Biochemist: A proline sits in a loop beside the helices of our target, an interleukin-19-like protein from Bufo. The binder is a nanobody, numbered sequentially along its chain.

Target: MRTLFGYPGIVVFWIIRILGSNAIGNQCPVSTDIKEFKRSFEKVKDFLYDKDTITDVTLLKAKVLKHIQPFEQCCFLRNLGNFYVINVFPVLELSPVEQQRVLIHLANSVLSFSKELNKCHTDLRCPCGQQSHTIMKQFKEDYFKISATNAPIKAIGELNILFHWIEKNFLP

Starting binder: QVQLQESGGGLVQPGGSLRLSCAASGDVPRIILMGWYRQSPGKQRELVATIFRSIGLIHVYSVKGRFTISRENAKNAWYLQMNSLKPEDTGVYYCHALDRSFTESWGQGTQVTVSS

Computed backbone of the complex, before any changes:
Amino acid sequence: MRTLFGYPGIVVFWIIRILGSNAIGNQCPVSTDIKEFKRSFEKVKDFLYDKDTITDVTLLKAKVLKHIQPFEQCCFLRNLGNFYVINVFPVLELSPVEQQRVLIHLANSVLSFSKELNKCHTDLRCPCGQQSHTIMKQFKEDYFKISATNAPIKAIGELNILFHWIEKNFLP
Amino acid sequence: QVQLQESGGGLVQPGGSLRLSCAASGDVPRIILMGWYRQSPGKQRELVATIFRSIGLIHVYSVKGRFTISRENAKNAWYLQMNSLKPEDTGVYYCHALDRSFTESWGQGTQVTVSS
């Protein structure tokens, strides 16, 4: 009888915790503060407004993101985060040191998030499938069709699309 | 694998300066990010500064402008210049590298002590 009363809160809490995180990748818990992550992006967006001259291309298509199967969402986010850290942030230079400092802070936030997802992948809690591979391949093809000067700016500006999708799928 | 070795730590008075060095060996061409972390007594390891290896135009975030990271890719080395040191900067400083497979490498750490 003590087991029922002594542990019903622990068991119920544990079950509720798992159910509450199923839609946002219950296999890969992340400690990333999404509000702080968005705030870092908003600061970068404030000074990138007039630098993005590409208006007829969208790299992160909301329709495509909406149909990613839940079990592939972690791997997609992992691959996307890795791409930003490897190919996007390293090539973008902003003249004012203050703007560059804000950009590097955002890059470090993406890096921290990506490290958590990469650990999950190594631990077999972030499986990859054909859907995430196909979507990343198309994203990379579209990215490299844009000029080297404009592509990083476009990709960073589209992080608002990613944050909206993360909030709908990964946060309670 | 990449191996990292720090040097340049030591005891310094408040207001002084130190220059930490990190030498990398092994599979160095795969490194994409280089940086410095520190761990103060009783605290978690925190990022101090980072710089991208392949783009010479990406600049360093330093804590409140007192620390500057730089690199010498030809020597497989990067540096942390620490100016206007304060007692709260005391801790173990670790150099850090991230490769294209997202494998992290860490140095053994070098002690920095700022006290009068």

What are the outcomes based on?

Structural biologist: Every verdict on binding comes from a predicted interface, so structures and outcomes alike are computed, not measured. Each round mutates the best design so far and is compared with it.

Biochemist: What do Thr50 to His and Phe52 to Gln do in CDR2?

Structural biologist: Thr50 grazes target Asn108, while Phe52 rests against target Phe89 and that proline, Pro90. Predicted binding is weaker, with no reliable pose. Losing a ring against nonpolar residues may hurt, though either mutation could be responsible.

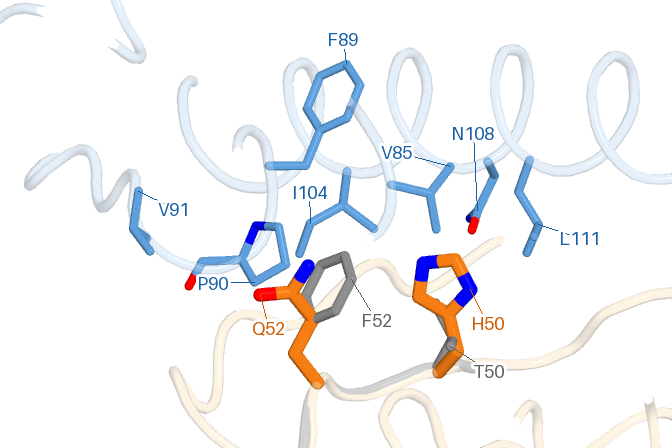
Thr50 to His and Phe52 to Gln near target Phe89, Pro90 and Asn108, with old side chains gray, new ones orange and target residues blue. These views use one predicted model apiece and draw its polar contacts as dashes; the description keeps to bonds found in a majority of the models.

Biochemist: And Arg100 to Lys, in CDR3?

Structural biologist: Arg100 brushes target Ile86. The predicted effect is neutral. Lysine keeps both the charge and that marginal contact.

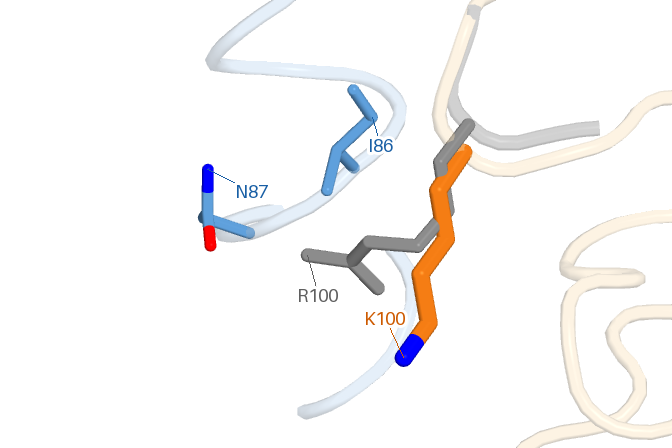
Arg100 to Lys near target Ile86.

Biochemist: Ile58 to Trp with His59 to Met, in CDR2?

Structural biologist: Ile58 lies against target Pro90 and Ile104; His59 skims target Gln100 and Ile104. Predicted binding holds steady. Methionine settles onto Ile104 while tryptophan hardly reaches it, perhaps an even trade.

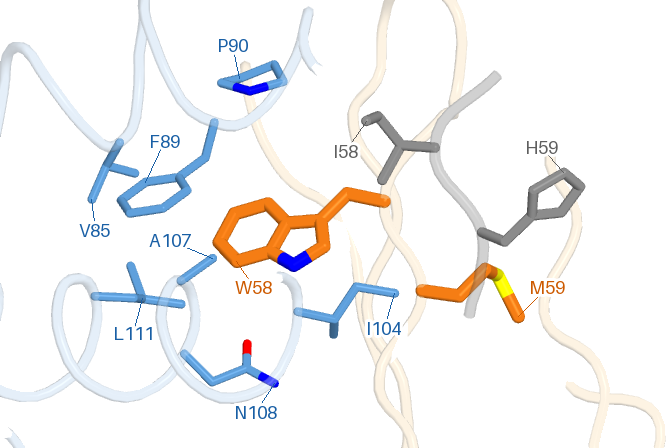
Ile58 to Trp and His59 to Met near target Pro90 and Ile104.

Biochemist: What about Phe52 to Arg?

Structural biologist: This replaces the ring on target Phe89 and Pro90. The variant is less likely to bind, by the model, and its placement is uncertain. A charge probably suits that nonpolar patch poorly.

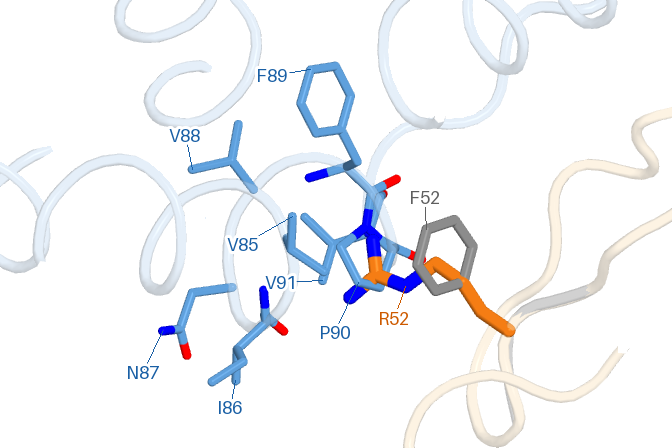
Phe52 to Arg near target Phe89 and Pro90.

Biochemist: And Phe52 to Trp?

Structural biologist: Starting from those same contacts, the modelled interface improves, and we keep the mutation. The pose shifts: Trp52 covers target Val85, Ala107 and Leu111 and hydrogen-bonds to Asn108, although binder Glu104 loses its salt bridge to target Lys115. The indole likely helps by offering both a broad nonpolar face and a hydrogen-bond donor.

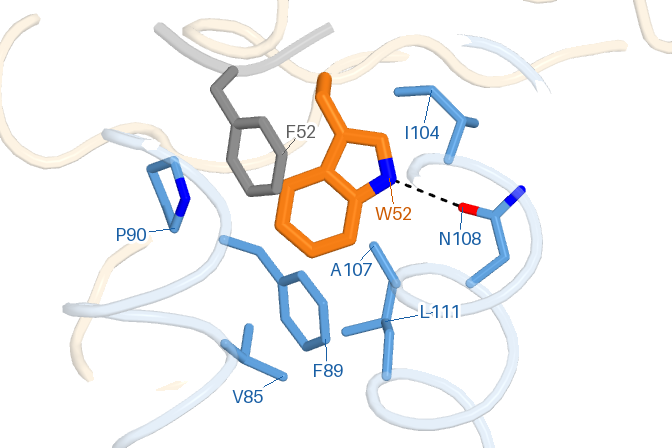
Phe52 to Trp near target Val85, Ala107, Asn108 and Leu111.

Biochemist: Leu57 to Lys, also in CDR2?

Structural biologist: Leu57 only grazes target Ile104. Predicted binding is essentially unchanged. Lysine brushes target Gln100 instead, so neither seems to contribute much.

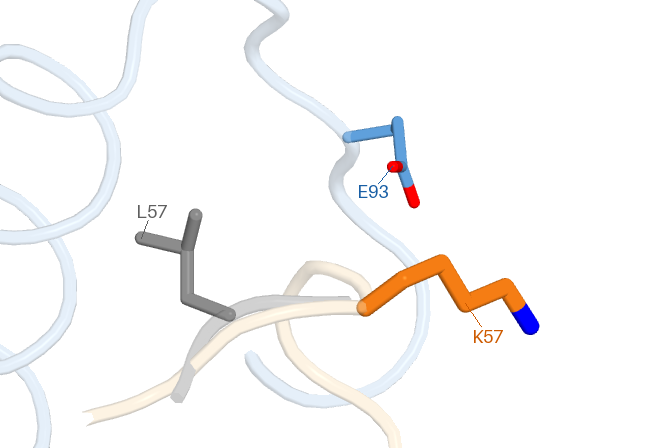
Leu57 to Lys near target Glu93.

Biochemist: Ile32 to Trp in CDR1, with Leu98 to Gly in CDR3?

Structural biologist: Ile32 lightly touches target Val85, and Leu98 target Leu111 and Lys115. The predicted effect is strongly negative, and no dependable pose emerges. Such faint contacts don't explain it; added bulk or a loosened CDR3 might.

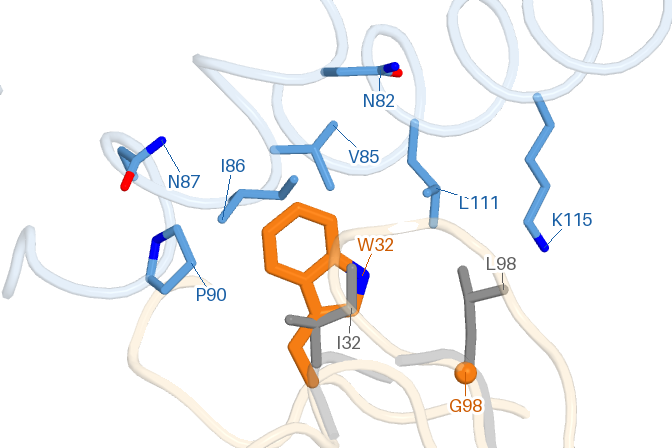
Ile32 to Trp and Leu98 to Gly near target Val85, Leu111 and Lys115.

Biochemist: Leu57 to Tyr and His59 to Arg?

Structural biologist: The originals skim target Ile104 and Asn108, respectively. This is expected to be a weaker binder. Neither replacement holds a steady contact, but other contacts form elsewhere, leaving the cause unclear.

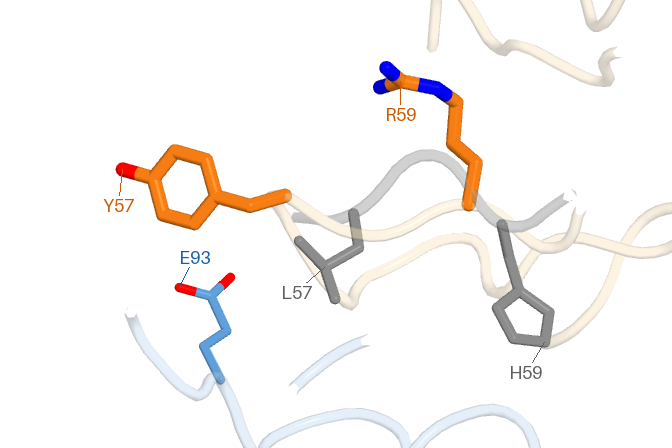
Leu57 to Tyr and His59 to Arg near target Glu93.

Biochemist: Leu33 to Ile in CDR1, with Arg53 to Glu in CDR2?

Structural biologist: Leu33 sits against target Leu111; Arg53 has no stable partner. Predicted binding is stronger, so both carry forward. Ile33 retains Leu111 and Glu53 stays unengaged, but the pose shifts, bringing binder Leu47 and Thr50 to target Asn108, and Trp52 to target Phe89. That repositioning may explain the gain, which neither mutation can claim alone.

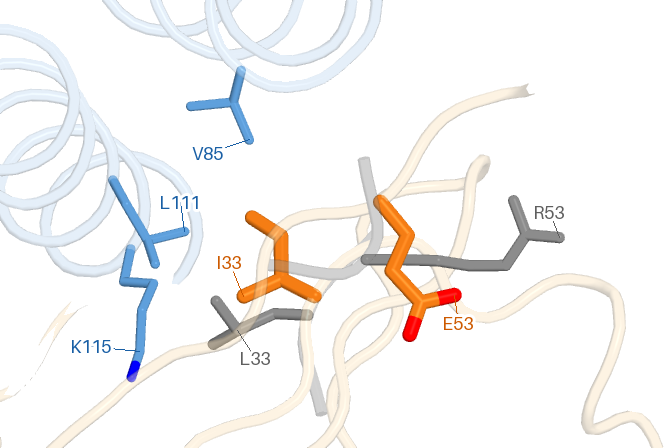
Leu33 to Ile and Arg53 to Glu, with target Val85, Leu111 and Lys115.

Biochemist: What does Glu104 to Tyr do in CDR3?

Structural biologist: In the best design so far, Glu104 again lies against target Lys115 and forms a salt bridge. The modelled interface deteriorates sharply, leaving no trustworthy pose. Tyrosine cannot pair charges, and its bulk may matter too, since an earlier round tolerates losing that bridge.

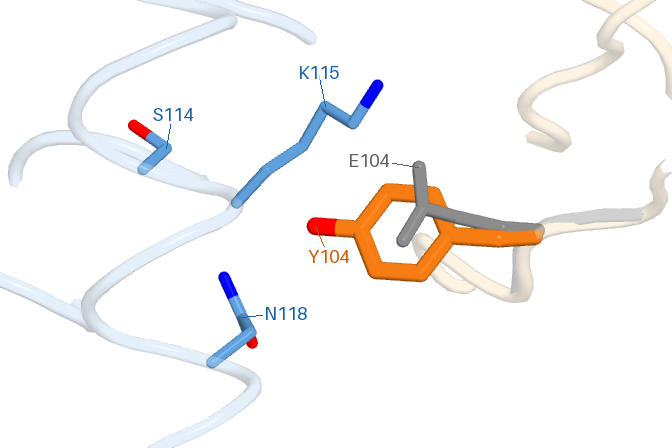
Glu104 to Tyr near target Lys115.

Biochemist: And nearby Phe102 to Trp?

Structural biologist: Phe102 nestles among target Asn82, Val85, Ile86, Ser114, Lys115 and Asn118. The variant is more likely to bind, by the model, and becomes the best design so far. Tryptophan keeps those partners, probably filling the space between them more fully, even as some hydrogen bonds disappear elsewhere.

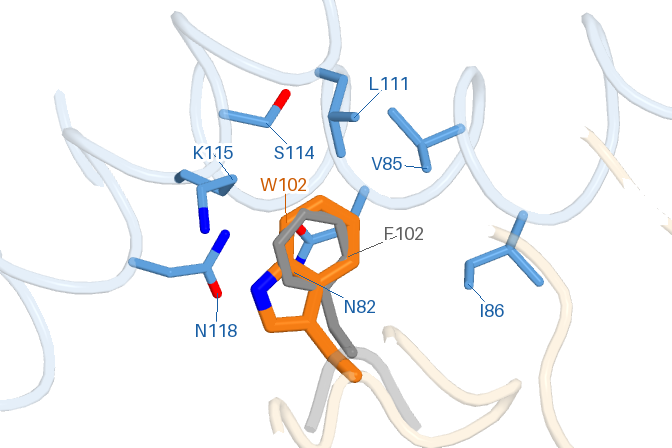
Phe102 to Trp among target Asn82, Val85, Ile86, Ser114, Lys115 and Asn118.

Biochemist: Ile33 to Trp, with Ser54 to Val in CDR2?

Structural biologist: Ile33 contacts target Leu111, and Ser54 hydrogen-bonds to the backbone of target Pro90. Predicted binding is much weaker. Both replacements still meet those partners, but binder Tyr37 loses its packing on target Lys115, and Ile55 on Pro90. The large ring may wedge the surfaces apart, though this pair cannot establish that.

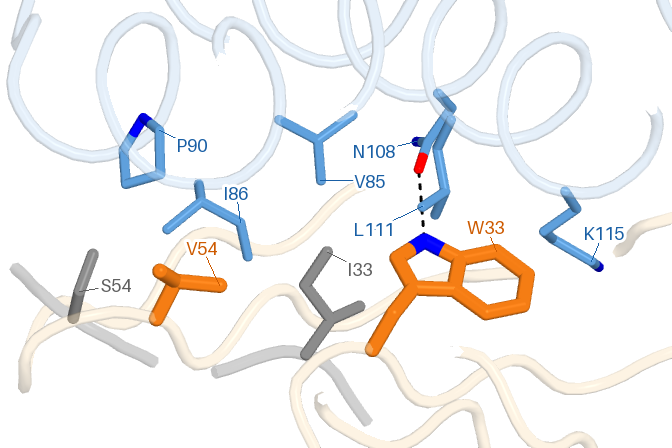
Ile33 to Trp and Ser54 to Val near target Pro90 and Leu111.

Biochemist: Ile33 to Asn and Leu98 to Arg?

Structural biologist: Ile33 leans on target Leu111, while Leu98 grazes it and Val85. The design is far less likely to bind, by the model, with no settled pose. Polar and charged groups plausibly fare badly on that hydrophobic surface.

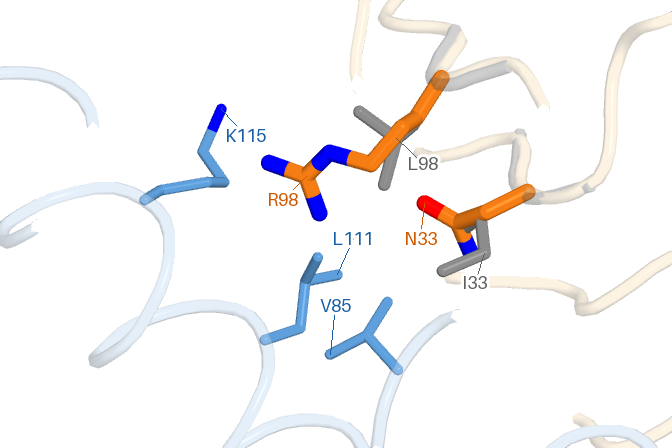
Ile33 to Asn and Leu98 to Arg near target Val85 and Leu111.

Biochemist: Ser54 to Asn with Leu98 to Glu?

Structural biologist: Ser54 bonds to the target's Pro90 backbone, and Leu98 borders target Val85 and Leu111. A large negative effect is predicted, and the pose is unreliable. Leucine may matter more than its light contacts suggest, but every replacement here comes with a second mutation.

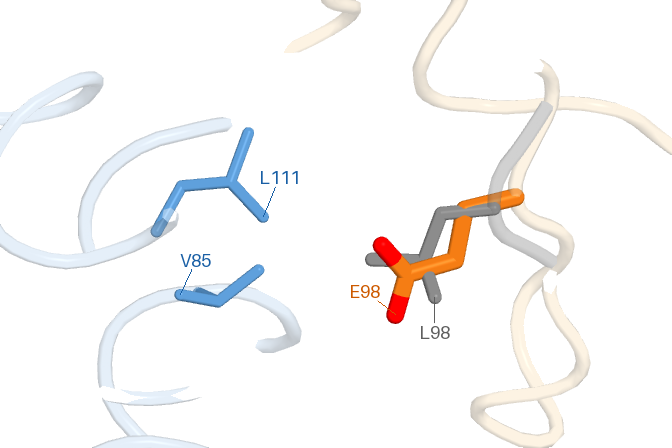
Leu98 to Glu near target Val85 and Leu111.

Biochemist: Trp52 to Tyr and Trp102 to Thr?

Structural biologist: Trp52 spans target Val85, Phe89, Pro90 and Ala107 and bonds to Asn108; Trp102 fills its site between target Asn82 and Asn118. The modelled interface deteriorates greatly, with no convincing pose. Shrinking both probably sacrifices too much buried surface.

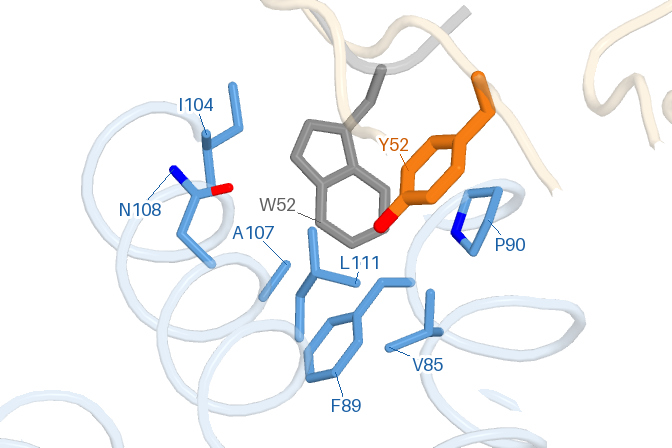
Trp52 to Tyr near target Val85, Phe89, Pro90 and Asn108.

Biochemist: Arg100 to Gly with Trp102 to Leu?

Structural biologist: Arg100 just reaches target Ile86, which Trp102 covers along with Val85 and their polar neighbours. This is expected to be a much weaker binder, its placement uncertain. Leucine may underfill the site, or glycine may slacken the loop.

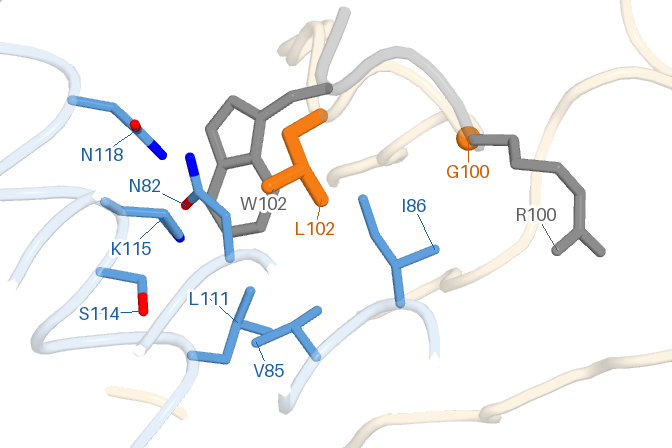
Arg100 to Gly and Trp102 to Leu near target Val85, Ile86 and Asn118.

Biochemist: Ser54 to Val with Ile55 to Ala, in CDR2?

Structural biologist: Ser54 has its hydrogen bond to target Pro90, and Ile55 rests on Pro90 and Glu93. Predicted binding is much stronger, and both mutations stay. Val54 meets target Pro90, Leu92 and Glu93, Ala55 forms a backbone-to-backbone hydrogen bond with Pro90, and binder His59 bonds to Glu93. The smaller alanine may let the loops close together. Valine also appears in the unfavorable pairing with Trp33, so its value may depend on context.

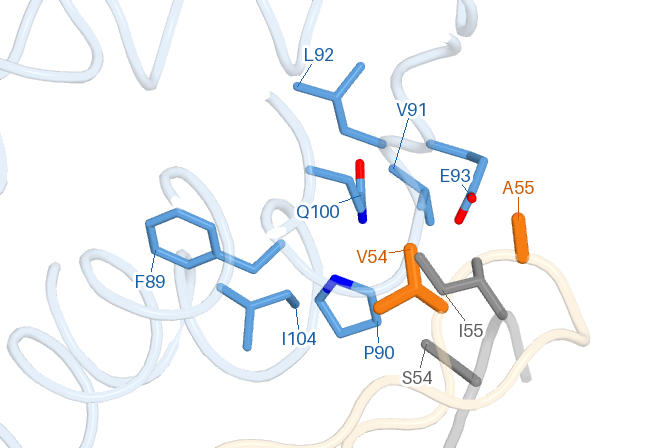
Ser54 to Val and Ile55 to Ala near target Pro90, Leu92 and Glu93.

Biochemist: Which design comes out best overall?

Structural biologist: That one, carrying Ile33, Trp52, Glu53, Val54, Ala55 and Trp102. Its modelled interface is confident, and it is expected to be a far stronger binder than the start.

Final binder: QVQLQESGGGLVQPGGSLRLSCAASGDVPRIIIMGWYRQSPGKQRELVATIWEVAGLIHVYSVKGRFTISRENAKNAWYLQMNSLKPEDTGVYYCHALDRSWTESWGQGTQVTVSS

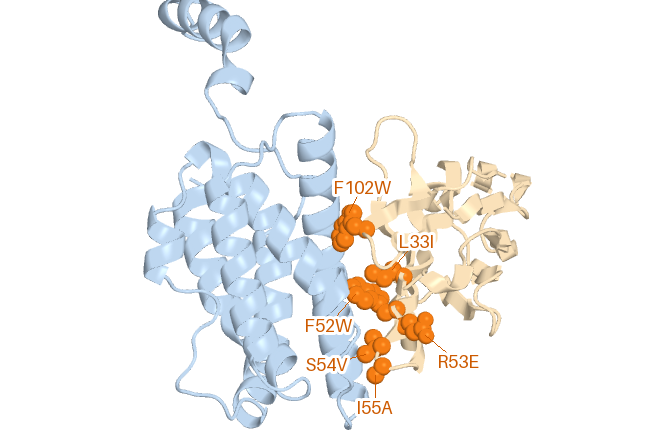
The final complex, with the target pale blue, the binder pale orange and side chains that differ from the start as orange spheres.

Biochemist: So what does this target want from a binder?

Structural biologist: The predictions favor two tryptophans, each supported by a single mutation. Binder position 52 covers target Val85, Phe89, Ala107 and Leu111 while bonding to Asn108; position 102 lies among target Val85, Ile86, Ser114 and Asn118. They also favor valine and alanine together at binder 54 and 55 against the target's Pro90 loop, medium-sized aliphatic residues at 33 and 98 near target Leu111, and glutamate at 104 facing target Lys115.

Avoid arginine at binder 52 and tyrosine at 104. On evidence from paired mutations only, also avoid shrinking the tryptophans, bulky or polar residues at 33, and glycine or charges at 98. Binder positions 57 to 59 and 100 tolerate some substitutions, but none tried there improves predicted binding.